The site on this bacterial 4Fe-4S ferredoxin posed a mixed chemical problem. Leucine, methionine and a cysteine-rich loop lay among acidic and basic side chains, so a binder had to cover nonpolar surface while accommodating charges of both signs. The starting design was an antibody Fv.

Target sequence: MTKQKPKGTRKKKCIVEINREWCKGCGICIAFCPKGALTGGDDDKACWSPENCICCGACELRCPDMAIEVKQE

Starting design: VH: EVKLVESGGGLVQPGGSLTLSCATSGFDLEYSLMYWVRQTPEKRLEWVAYIIGEENEIYYSDAVKGRFTISRDNAKNTLFLQMSRLKSEDTAVYYCARRFGFSSVYWGQGTSVTVSS VL: DVVMTQTPLSLPVSLGDQASISCRSSQSLEKYNRPGLLHWYLQKPGQSPKLLIYKLSKRASGVPDRFSGSGSGTDFTLKISRVEAEDLGVYFCSQLSPDLRSTFGGGTKLEIK

Here is the predicted structure of the unmutated complex.
């Protein structure tokens, strides 16, 4: 089962959720992501990769369709 | 816990300069969306400037553009607002704030700036 | 810039009353028939503002369910179903645009009669 225990760090991780029904594929979040953590999928809709994400939360605020939610773990 | 403590406010003459500091803890300043927001004596709230990302994407309100500079020292966990050519309408309590998405925003307790002859 | 206008400027109440605060924006805050970019803050005496309601109707963490937000287009309302002493202070509505810029209403002071 799960065995993950954070150790020795105060940095918080996050999860970026994209509502694909609401997302229109405008590309704003992709263009403004400072680390390229958001890319266009087959339908131009945003896909999130956690590897490069700095958890700034800005993509949620910039989405004109309100399709992105950033949650702190 | 997130903590934000502003300092450096005071009384200054028109045309003068002042630098405000915001000591931060409980989050990674380097990656955060940070604001300066001011509250006038009439209690109006006005955004002043923001900075985000490690490459320092920076924006200013029209009221302060060209006169104020937002910056940060990530090693010291400190956000700054350098103010020059101060005017009487810059009189306000200045808050620093950290935003994370729509649901999370923390404001410091503020530091008072009075621009008066 | 989007101008936010609040009424009333002062709202005296008795404890236990229902209170209602209005906010109007100079431009529609609706996008694609989704919740507006309208938010509410409370500034208690001697404190800095704290987020109360975000995205029209969602309560911030720790905010009791007696607070509710509603509205559409340019007309928005914050309601408090039963005012308690800790609810006193100045309420601000705010919009936060996708370019990360905010504007705020002029405030409504909730105070005891």
């Amino acid at each position: 089962m799960t065995k993950q225990k954070p150790k020795g760090t105060r940095k918080k991780k996050c999860i970026v959720e994209i509502n694909r029904e609401w997302c229109k594929g405008c590309g704003i979040c992709i263009a403004f992501c400072p680390k390229g953590a958001l890319t266009g999928g087959d339908d131009d809709k945003a896909c999130w990769s956690p590897e490069n994400c700095i958890c700034c939360g800005a993509c949620e605020l910039r989405c004109p369709d309100m399709a992105i939610e950033v949650k702190q773990e | 816990e997130v903590k934000l403590v502003e300092s450096g406010g005071g009384l200054v003459q028109p045309g003068g300069s002042l630098t405000l500091s915001c000591a931060t803890s409980g989050f990674d300043l380097e990656y955060s969306l940070m604001y300066w927001v001011r509250q006038t004596p009439e209690k109006r709230l006005e955004w002043v400037a923001y900075i985000i990302g490690e490459e320092n994407e920076i924006y200013y309100s029209d009221a302060v553009k060209g006169r104020f500079t937002i910056s940060r020292d990530n090693a010291k966990n400190t956000l700054f607002l350098q103010m020059s050519r101060l005017k009487s309408e810059d009189t306000a309590v200045y808050y620093c704030a950290r935003r994370f998405g729509f649901s999370s925003v923390y404001w410091g307790q503020g530091t008072s700036v009075t621009v008066s002859s | 810039d989007v101008v936010m206008t609040q009424t009333p400027l002062s709202l005296p109440v008795s404890l236990g009353d229902q209170a209602s605060i209005s906010c109007r924006s100079s431009q529609s805050l609706e996008k694609y028939n989704r919740p507006g970019l309208l938010h509410w803050y409370l500034q208690k005496p001697g404190q800095s503002p704290k987020l109360l309601i975000y995205k029209l109707s969602k309560r911030a963490s720790g905010v009791p369910d007696r607070f509710s937000g509603s509205g559409s287009g340019t007309d928005f309302t914050l309601k408090i179903s039963r005012v308690e002493a800790e609810d006193l202070g100045v309420y601000f509505c705010s919009q936060l645009s996708p370019d990360l810029r905010s504007t705020f209403g002029g405030g409504t002071k909730l105070e005891i009669k």

All structures and binding effects described here came from computation rather than measurement. Binder residues carry the prefix H: (heavy chain) or L: (light chain), and target residues carry none. Numbering is sequential along each chain and follows no antibody scheme. Each candidate was built on, and compared with, the best design so far, termed the baseline.

## Candidate 1: L:L100G

The L:L100G variant was compared with the baseline, and its predicted binding was far worse. In CDR-L3, L:L100 had rested against the helical target residues L61 and R62. With glycine, the complex could not be placed reliably, which suggested that the leucine supplied important nonpolar support. The leucine was retained.

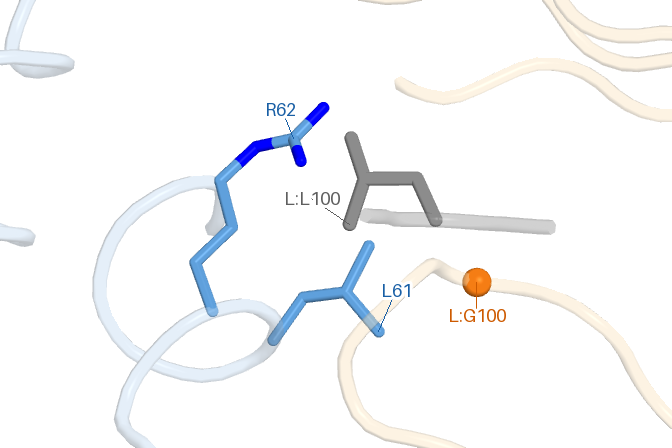
L:L100G beside target L61 and R62, with the old side chain in gray, the new in orange and target residues in blue. Here and below, any dashes link polar atoms that lie close in one sampled model; the text counts only contacts that most of the models share.

## Candidate 2: H:R99V

The predicted binding outlook for H:R99V was likely neutral. The CDR-H3 arginine had packed against L61, whereas valine only grazed C56 and L61. Neither the arginine's length nor its charge appeared essential, and the baseline stood.

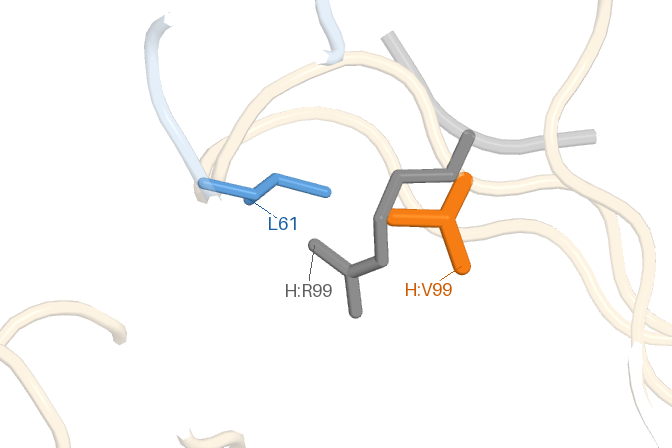
H:R99V beside target L61.

## Candidate 3: L:K31R/L:Y32R

The computed outcome of L:K31R/L:Y32R for target engagement was an improvement. In CDR-L1, L:K31 had merely brushed P64, but arginine hydrogen-bonded to the backbone of L61 and C63 and lay against C63, P64 and M66. L:R32 replaced tyrosine packing on D65 with a salt bridge, while H:I52 lost contact with A58.

Guanidinium groups plausibly suited this patch of backbone carbonyls and a carboxylate, although neither substitution was tested alone. Both were carried forward.

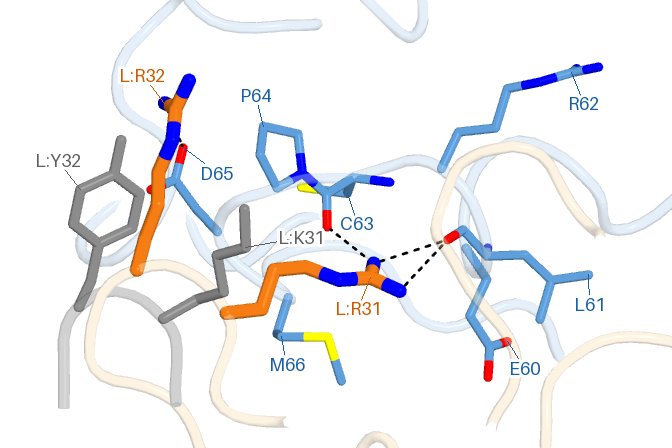
L:K31R/L:Y32R along the target segment from E60 to M66.

## Candidate 4: H:G101W

Our model estimated that H:G101W left binding about the same. The CDR-H3 glycine had made marginal contact with G57, E60 and L61, while tryptophan covered K12, C55, E60, V70 and Q72. New contacts also joined H:I52 to R62 and H:R98 to the C56 backbone. However, H:F100 left C55, C56 and G57 for K12, possibly cancelling those gains. Glycine was kept.

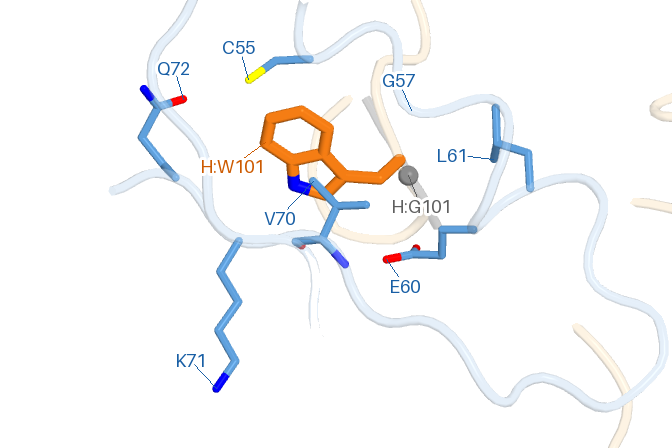
H:G101W among target residues including C55, E60, V70 and Q72.

## Candidate 5: H:G101Y/L:R32W

Set against the baseline, H:G101Y/L:R32W was predicted to bind worse. Tyrosine packed against G57 and V70, and H:E57 reached F32, but H:F100 again lost C55, C56 and G57. L:W32 made only faint contact with D65, where arginine had formed a salt bridge. Either loss could have contributed, and the pair was discarded.

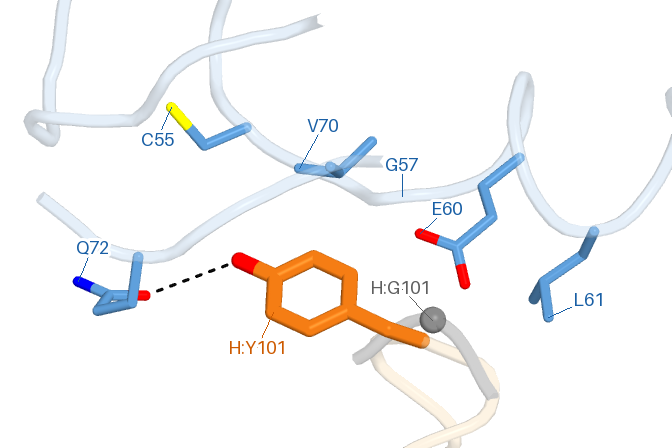
H:G101Y among target residues including G57, E60 and V70.

## Candidate 6: H:E54Y/H:R99I

For H:E54Y/H:R99I, the modelled binding outlook was likely negative. In CDR-H2, tyrosine reduced the salt bridge between H:E54 and K35 to a glancing contact. H:I99 gave up the arginine's packing on L61 and only skimmed C56 and L61. The earlier tolerance of valine there pointed toward the lost charge pair, but did not establish it as the cause. Neither substitution was kept.

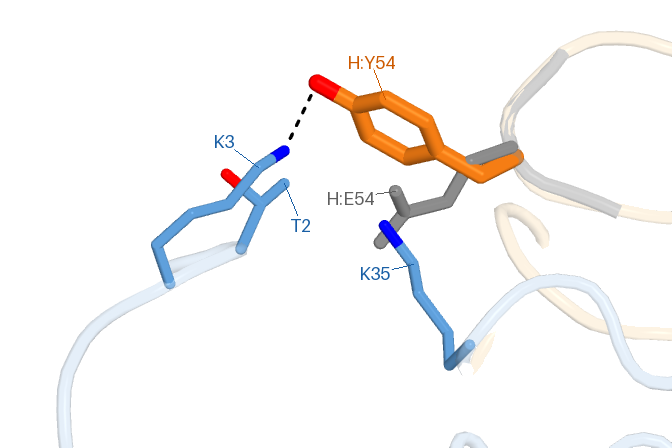
H:E54Y with target T2, K3 and K35.

## Candidate 7: H:D28G/L:L96H

The predicted result of H:D28G/L:L96H was a loss of engagement. Glycine removed a tenuous CDR-H1 contact with K12, while histidine in CDR-L3 packed against L61 as leucine had. A polar ring may have suited that nonpolar partner less well, or glycine may have loosened its loop. The effects could not be separated, and the baseline was unchanged.

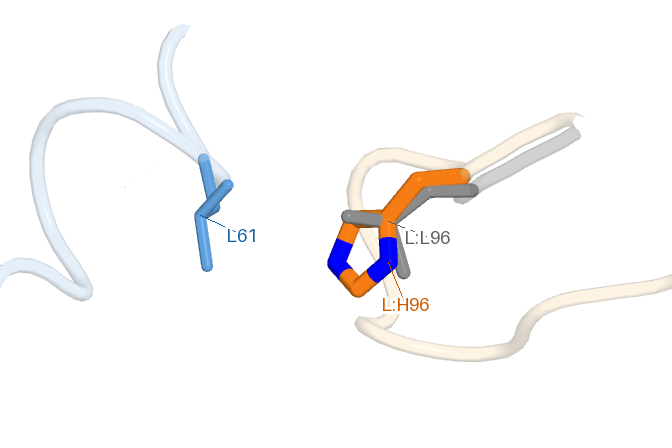
L:L96H beside target L61.

## Candidate 8: H:R98T

Our model estimated that H:R98T boosted binding. At the base of CDR-H3, arginine had scarcely reached Q72, and threonine made no persistent target contact. Nearby, H:F100 gained K12 and released C55, G57 and V70, while H:E57 gained F32. Direct contacts did not explain the improvement, though a smaller, uncharged residue may have let the loop settle differently. H:T98 entered the baseline.

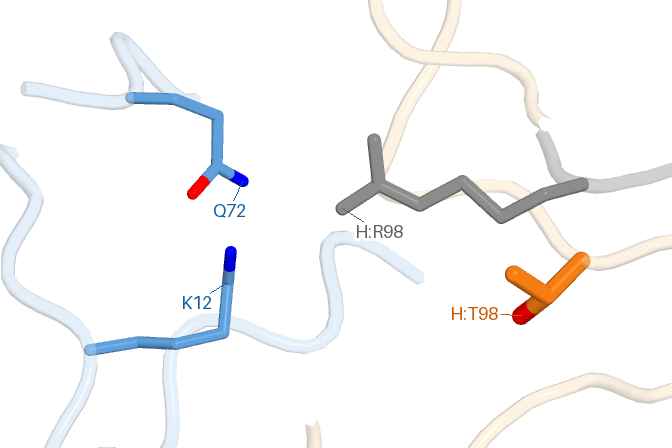
H:R98T with target K12 and Q72.

## Candidate 9: L:K58R

The L:K58R variant was assessed against the baseline, and its predicted binding was equivalent. The CDR-L2 lysine had no stable partner on the target, whereas arginine formed a salt bridge with E69. The cost of removing water from the charges may have offset their attraction. The substitution was not adopted.

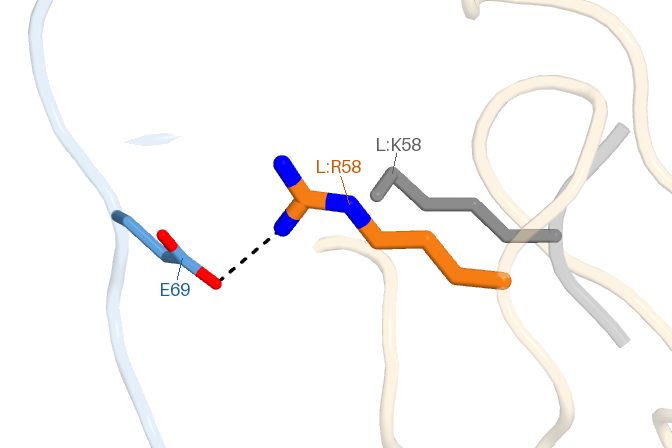
L:K58R beside target E69.

## Candidate 10: L:L96F

The computed binding outlook for L:L96F was likely positive. Phenylalanine met L61, as leucine had, but offered a broader nonpolar face. Elsewhere, the H:F100 backbone hydrogen-bonded to Q72, L:K55 formed a salt bridge with E60, and L:P98 packed against R62. H:E57 lost F32, H:F102 lost M66, and L:R31 lost its hydrogen bond to L61.

The ring may therefore have improved the seating of both chains as well as the local fit. It was carried forward.

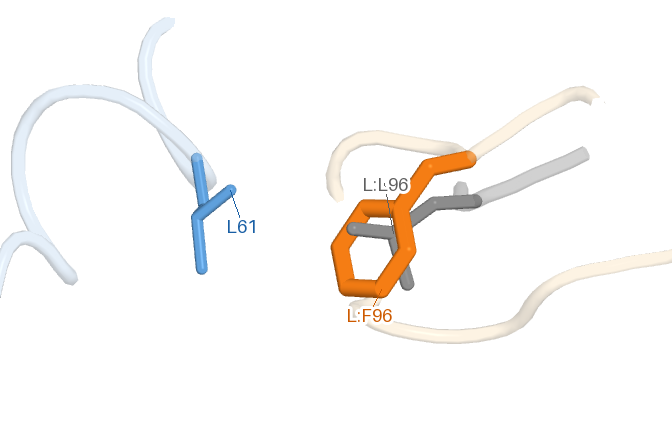
L:L96F beside target L61.

## Candidate 11: H:G101W

On this baseline, the modelled outcome of H:G101W for engagement was a loss. Tryptophan replaced the glycine's light contacts with packing on E60, V70 and Q72 and a hydrogen bond to the V70 backbone. In exchange, H:F100 lost C56 and its bond to Q72, and L:K55 lost its bridge to E60.

The last two interactions had arrived with L:L96F, which could explain why a previously neutral substitution now carried a cost. Glycine stayed.

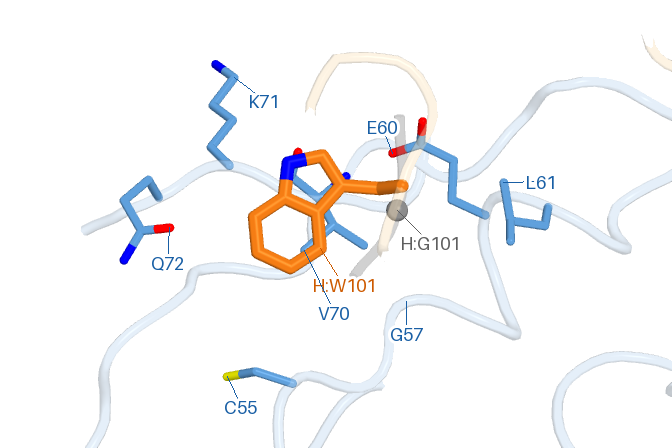
H:G101W with target residues including E60, V70 and Q72.

## Candidate 12: L:L37G

Our model estimated that L:L37G did not appreciably change binding. The CDR-L1 leucine had leaned on M66, and glycine made no lasting contact. In possible compensation, H:F102 regained M66 and L:R31 hydrogen-bonded to the backbone of L61 and C63. The baseline kept leucine.

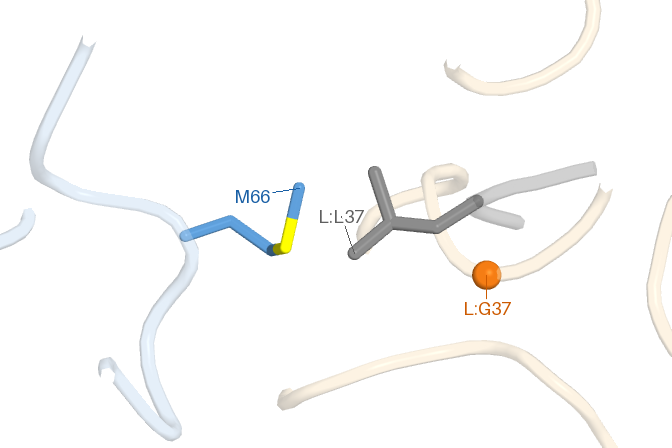
L:L37G beside target M66.

## Candidate 13: H:S103F

When H:S103F was compared with the baseline, its computed binding was judged worse. The CDR-H3 serine had only approached V70, whereas phenylalanine lay across V70, K71 and Q72, and L:K58 paired with E69. However, H:F100 lost K12 and its bond to Q72, and L:P98 lost R62. The added bulk apparently displaced more useful interactions than it supplied, and serine was retained.

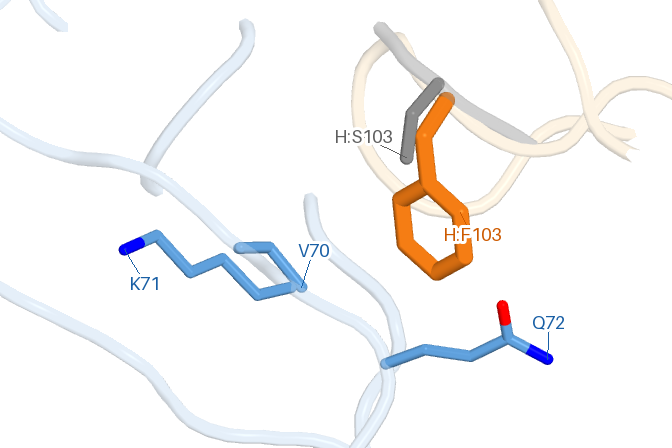
H:S103F beside target V70, K71 and Q72.

## Candidate 14: H:T98R/H:G101W

The predicted binding outlook for H:T98R/H:G101W was strongly negative. Unlike threonine, arginine reached the target, hydrogen-bonding to the C56 backbone. Tryptophan, in place of the barely engaged glycine, covered E60, V70, K71 and Q72 and bonded to the V70 backbone. As with H:G101W alone, H:F100 lost C56 and its Q72 bond, and L:K55 lost its E60 bridge. The larger decline suggested an additional cost from arginine, and the pair was rejected.

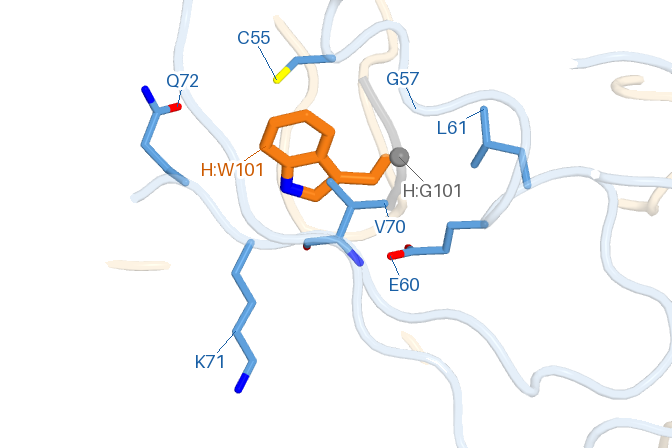
H:G101W with target residues including E60, V70, K71 and Q72.

## Candidate 15: H:T98R

The computed outcome of H:T98R alone was a large loss of engagement. Arginine made slight contact with Q72, where threonine had made none, and the binder shifted on the target. H:E54 regained its salt bridge with K35, but H:Y31 lost P34. H:F100 returned to C55 and G57 at the expense of K12 and the Q72 hydrogen bond. This supported an indirect role for H:T98 in positioning CDR-H3, and threonine remained.

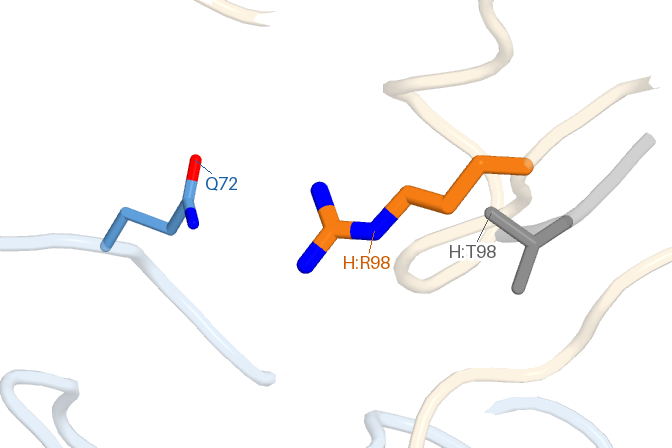
H:T98R beside target Q72.

## Final design and site preferences

The best design combined L:K31R/L:Y32R, H:R98T and L:L96F. It was predicted to bind far better than the starting design, and its interface was modelled with confidence.

Final sequence: VH: EVKLVESGGGLVQPGGSLTLSCATSGFDLEYSLMYWVRQTPEKRLEWVAYIIGEENEIYYSDAVKGRFTISRDNAKNTLFLQMSRLKSEDTAVYYCATRFGFSSVYWGQGTSVTVSS VL: DVVMTQTPLSLPVSLGDQASISCRSSQSLERRNRPGLLHWYLQKPGQSPKLLIYKLSKRASGVPDRFSGSGSGTDFTLKISRVEAEDLGVYFCSQFSPDLRSTFGGGTKLEIK

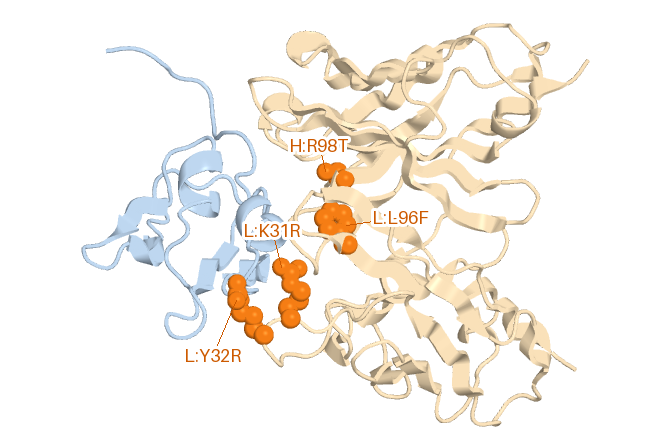
The whole final complex, with the target in pale blue, the binder in pale orange and side chains that differ from the start as orange spheres.

The predictions favored nonpolar coverage of target L61, supplied by L:F96 and L:L100 alongside H:F102, which was never varied. They also favored the arginine pair L:R31 and L:R32 against the loop bearing D65 and M66. Salt bridges from H:E57 to R62 and from L:K55 to E60, together with contacts from H:Y31 and L:R34, surrounded this core, although none of those four residues was tested by substitution.

In CDR-H3, the predictions favored the small residues H:T98, H:G101 and H:S103, apparently because they let H:F100 reach K12, C56 and Q72. H:R99, L:L37 and L:K58 each tolerated the one substitution tested there alone. The changes to avoid were removing the L:L100 side chain, restoring arginine in place of H:T98, and replacing H:G101 or H:S103 with a bulky aromatic residue. On weaker evidence from paired substitutions, the predictions also disfavored histidine at L:96 and aromatic replacements for the charged L:R32 or H:E54.